User: The target is a DUF6894 domain-containing protein from Sphingopyxis.

Target sequence: MPRFFFHLFDGAEEIDAQGSELDDDASALREAIRFGGGLLRDDPDMLVRDQGLRINVTDESGELNCALIVQIVDAKWRPPPGG

Starting nanobody: EVQLVESGGGLVQAGGSLRLFCAASGFTSRHVLDAWLRQAPGKRREWVADITQHGRTNYADSVKDRFTISRDNAKNTVSLQMNSLKPEDTAIYFCARRPLTPRSYLYGPRGEPYYWGQGTQVTVSS

All structures and outcomes here are a model's predictions, plausible but untested by experiment.

If Y107H goes into the binder, is the complex more or less stable?

Reply: Much less stable, by prediction. Y107, in CDR3, only grazes the target's E21, and with histidine there the binder has no reliable placement. So faint a contact doesn't explain the drop.

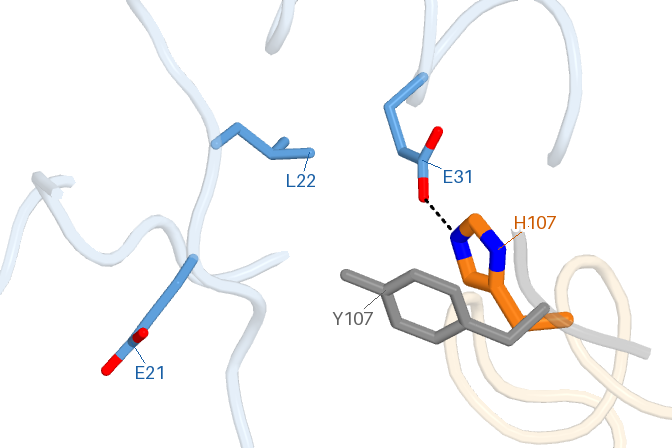
Y107H near target E21, L22 and E31, with the old side chain gray, the new one orange and target residues blue. In every panel, a dashed line is a polar contact in that particular model; the text goes by what most predictions agree on, which may be fewer bonds.

User: What does S29T+R30Y+R103N do to affinity?

Reply: It sharply lowers predicted affinity. In CDR1, T29 loses serine's hydrogen bond to target E14, and Y30 trades salt bridges with target D10 and E14 for packing. In CDR3, N103 hydrogen-bonds to target Q18 and S20 instead of the G19 backbone. Removing a positive charge beside acidic residues may hurt, but the effects can't be separated.

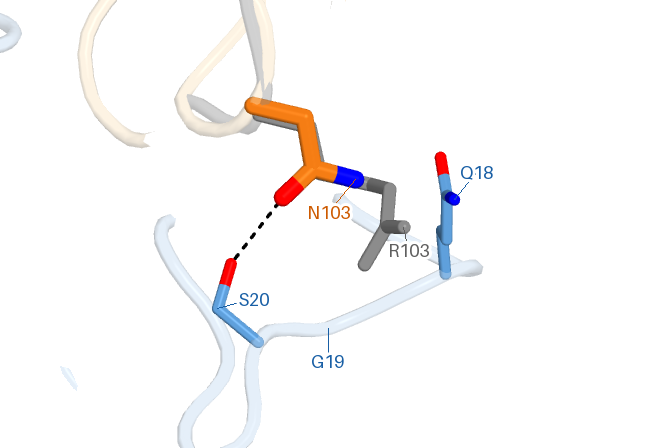
R103N beside target Q18, G19 and S20.

User: Would you expect H31N+Y107H to destabilise the complex?

Reply: Yes, it is likely much less stable. H31, in CDR1, rests against target L8 and L39 and hydrogen-bonds to D10, whereas this candidate finds no convincing fit. Y107H does that alone, so H31N needn't be responsible.

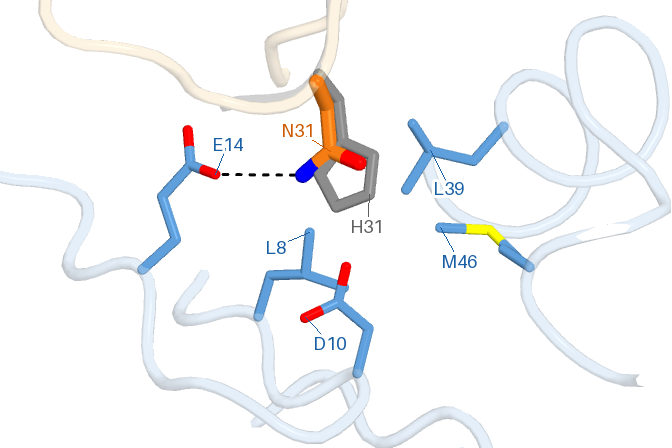
H31N among target L8, D10, E14 and L39.

User: Does S29Y+Y107H+P109D improve binding?

Reply: Yes, a predicted improvement, and it becomes the incumbent. Y29 lies against target E14 and hydrogen-bonds to the I15 backbone. H107 hydrogen-bonds to target E31, and D109 to target Q18, where the CDR3 proline has no lasting contact. The binder shifts, costing R30 its salt bridge to target E14. That shift may be why H107 is now accommodated, though no single mutation can take the credit.

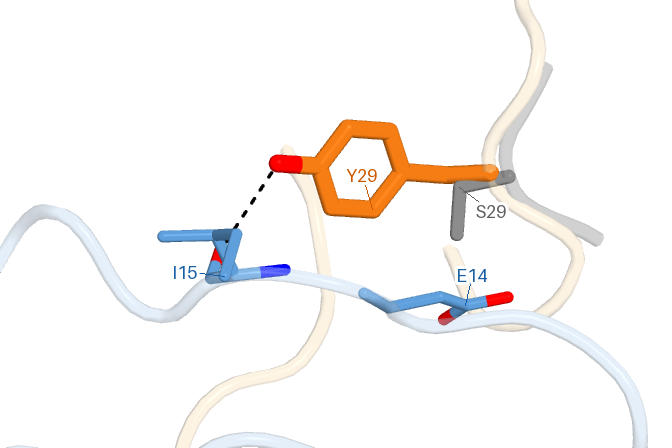
S29Y beside target E14 and I15, with the old binder laid onto the new pose.

User: With P102V+R103Y+P113S added, is the complex more or less stable?

Reply: Far less stable in the model. Among these CDR3 positions, V102 keeps proline's packing against target F6 and F35 but loses E31, Y103 keeps target Q18 but loses S20, and 113 stays unengaged. The binder moves and several CDR1 contacts disappear, possibly because replacing two prolines loosens the loop.

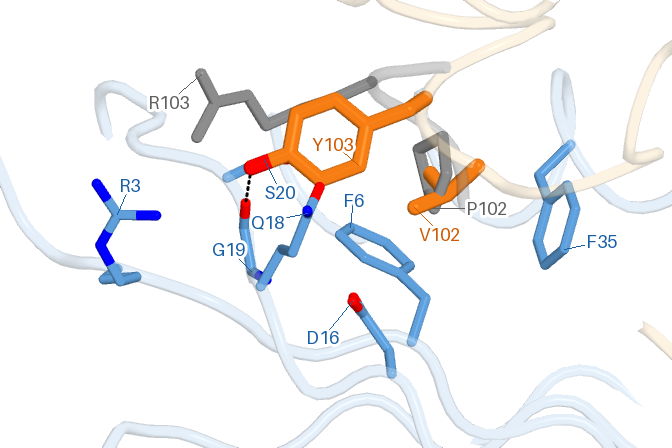
P102V+R103Y near target F6, Q18, S20 and F35.

User: What does H31N alone do to affinity?

Reply: Nothing meaningful; predicted affinity holds steady and the incumbent stays. Asparagine keeps the hydrogen bond to target D10 and adds one to E14, while giving up the ring's packing against D10, E14 and M46. The gains and losses seem to cancel.

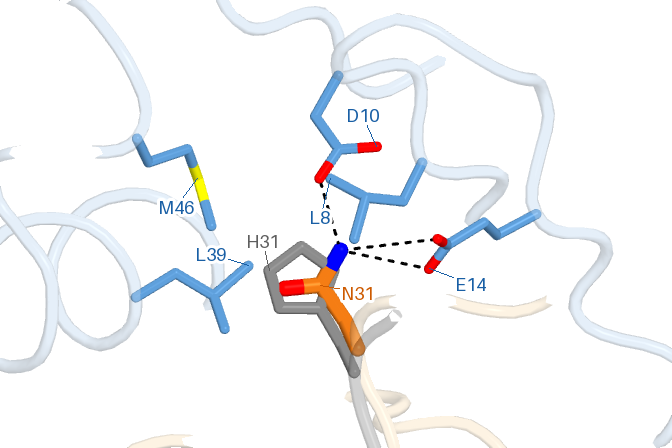
H31N among target L8, D10, E14 and M46.

User: Would you expect L106K to destabilise the complex?

Reply: Yes, it is likely destabilised. L106, in CDR3, nestles against E31, R34 and F35 on a target helix. Lysine replaces that packing with a salt bridge to E31, and the binder's H107 loses its bond to the same glutamate. Nonpolar coverage appears to be worth more here than a charge pair.

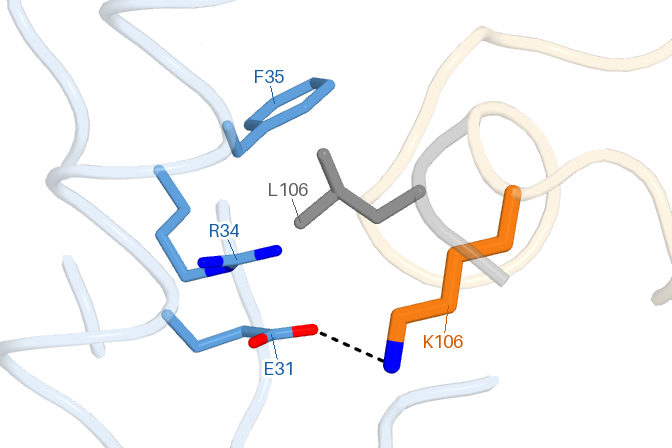
L106K against target E31, R34 and F35.

User: Is the P102Y candidate an improvement?

Reply: No, a large predicted regression. Tyrosine keeps proline's partners, reaches target S20 and hydrogen-bonds to E31. However, the binder's T101 loses target D16 and Q18, and R30 loses its salt bridge to target D10. The bulky ring may gain local contacts at the expense of the wider fit.

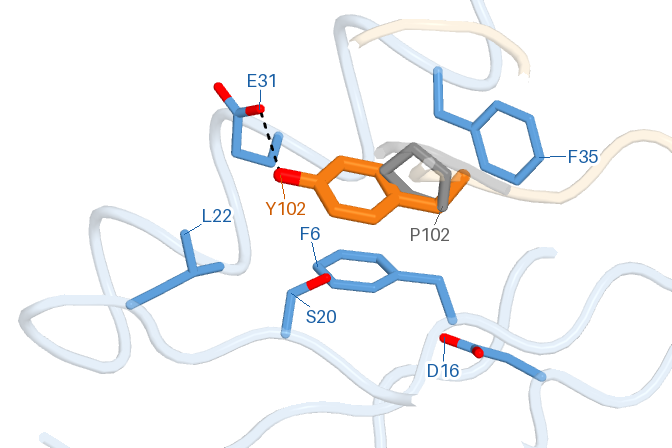
P102Y among target F6, S20, E31 and F35.

User: If T101R goes in, is the complex more or less stable?

Reply: It is computed to be much less stable. T101, in CDR3, touches target D16 and hydrogen-bonds to Q18. Arginine might seem a natural partner for the aspartate, yet no dependable arrangement emerges. Perhaps it is too long for the space.

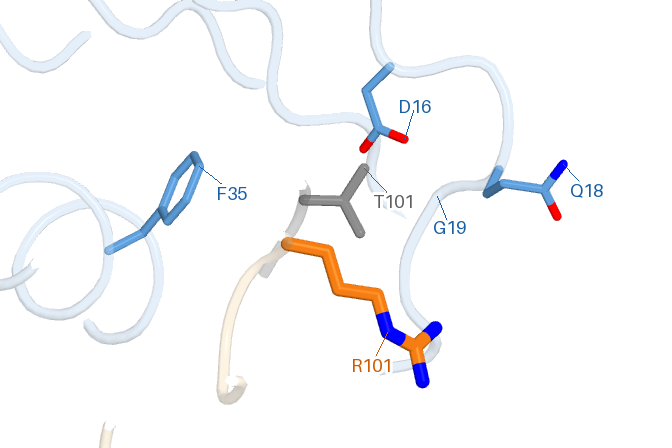
T101R near target D16, Q18, G19 and F35.

User: How does H31N+Q53N affect affinity?

Reply: It raises predicted affinity, and both mutations join the incumbent. N31 again trades some packing for a hydrogen bond to target E14. Position 53, in CDR2, has no persistent contact either way, but neighbouring H54 now leans on target M46. Since H31N alone is neutral, Q53N probably helps indirectly, perhaps in concert with N31.

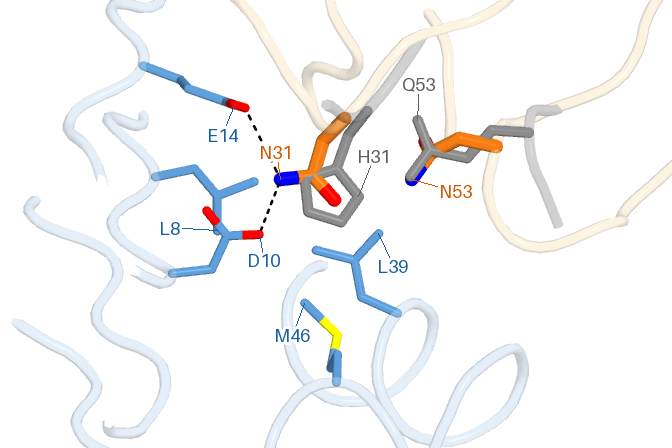
H31N+Q53N with target L8, D10, E14 and M46.

User: Would you expect P102N to destabilise the complex?

Reply: Yes, probably severely. Proline sits against target F6, E31 and F35, and with asparagine the binder can't be placed reliably. Taken with the valine and tyrosine candidates, this suggests the site needs proline's compact ring and constrained backbone.

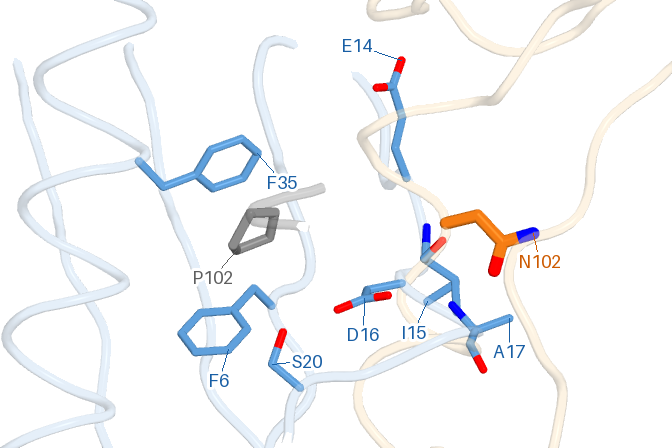
P102N near target F6 and F35, with the variant laid onto the earlier design's pose.

User: Does G108P improve binding?

Reply: Yes, in the model, making this the incumbent. Neither residue at this CDR3 position holds a target contact. Elsewhere, R103 gains a salt bridge to target D16, while R30 gains contacts with target A12 and loses its bridge to D50. Proline may act indirectly, stiffening the loop in a useful shape.

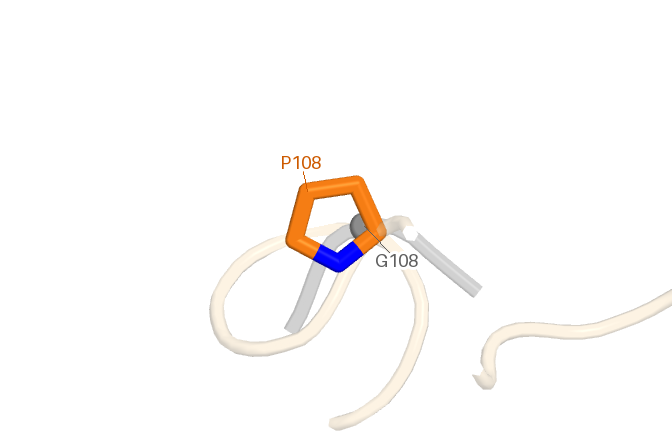
G108P, with no target residue near enough to draw.

User: With L100W+P102Y, is the complex more or less stable?

Reply: Far less stable, by prediction. In CDR3, L100 only brushes target F35 and L39, while P102 rests on F6 and F35. With two large aromatics, no clear binding mode remains. Crowding is plausible, but P102Y is already harmful alone, so tryptophan's share is unknown.

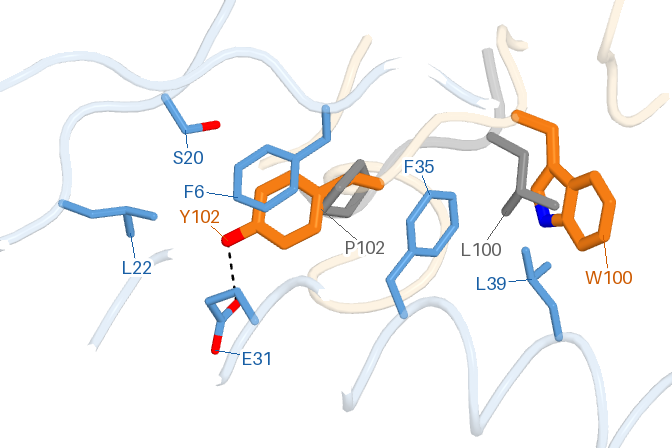
L100W+P102Y near target F6, F35 and L39.

User: What does Y29F+H107Y do to affinity?

Reply: It greatly lowers expected affinity. Lacking the hydroxyl, F29 keeps little of the packing against target E14. Y107 hydrogen-bonds to target R34 as well as E31, but R103 loses its links to target D16, G19 and S20. The larger ring may disturb CDR3, although either mutation could be responsible.

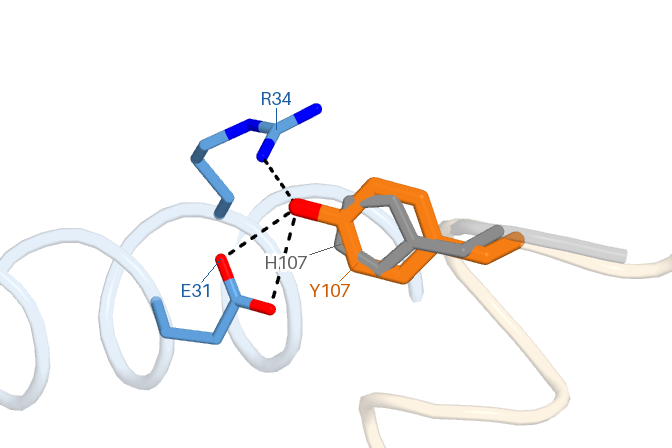
H107Y beside target E31 and R34.

User: Would you expect Y105K+E112Y to destabilise the complex?

Reply: Yes, likely by a wide margin, with no trustworthy placement left. Both positions are in CDR3. Y105 covers target F35, G38, L39 and D42, hydrogen-bonding to D42 and the G38 backbone, while E112 touches target Q18 near the like-charged D16. Losing Y105 is the likelier cause, though it isn't tested alone.

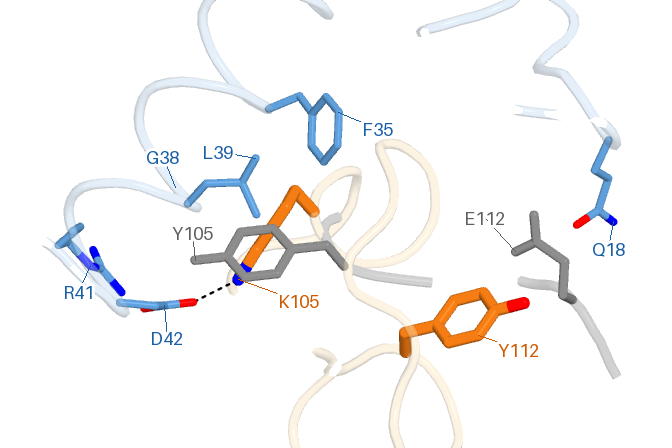
Y105K+E112Y with target Q18, F35, G38, L39 and D42.

User: Is R30K an improvement?

Reply: No; modelled binding is neither better nor worse, so the incumbent keeps R30. Lysine preserves the salt bridge to target D10 and adds one to D50, but gives up hydrogen bonds to the A12 and E13 backbones. Either positive side chain seems to suit this acidic loop.

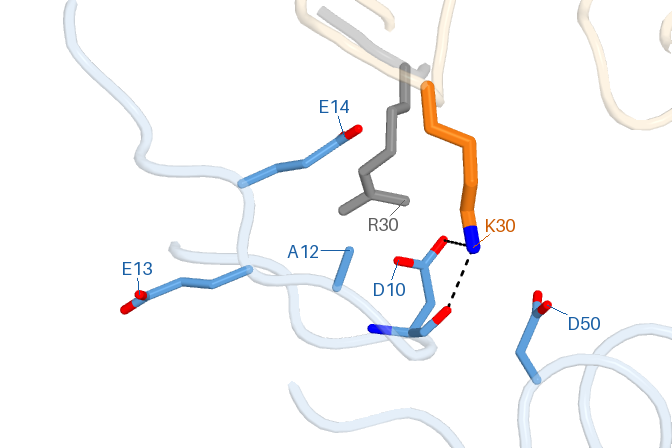
R30K among target D10, A12, E13, E14 and D50.

User: Which design comes out best, and what does this target want?

Reply: The best carries S29Y+H31N+Q53N+Y107H+G108P+P109D and is predicted to bind far better than the starting nanobody.

Its sequence: EVQLVESGGGLVQAGGSLRLFCAASGFTYRNVLDAWLRQAPGKRREWVADITNHGRTNYADSVKDRFTISRDNAKNTVSLQMNSLKPEDTAIYFCARRPLTPRSYLHPDRGEPYYWGQGTQVTVSS

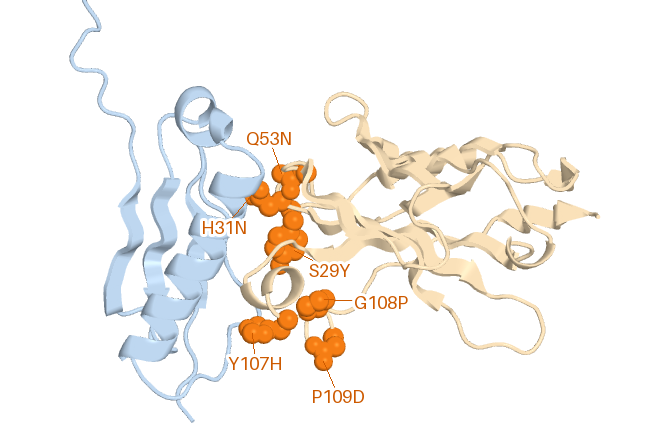
The final complex, with the target pale blue, the binder pale orange and side chains that differ from the start as orange spheres.

The predictions favor a CDR1 that complements the target's acidic loop around D10 and E14: tyrosine at 29, a positive charge at 30 and a hydrogen-bonding side chain at 31. In CDR2, H54 meets target L39, D43 and M46, with N53 apparently helping indirectly.

In CDR3, they favor proline at 102 against target F6 and F35, and arginine at 103 by target D16 and S20. Along the target helix, they favor tyrosine at 105 and nonpolar leucine at 106, with proline at 108 probably shaping the loop. Histidine at 107 pairs with target E31, but is favored only alongside other mutations.

They argue against replacing P102, putting arginine at 101 or exchanging helix packing for lysine. An extra local bond is no reason to keep a mutation if the rest of the interface suffers.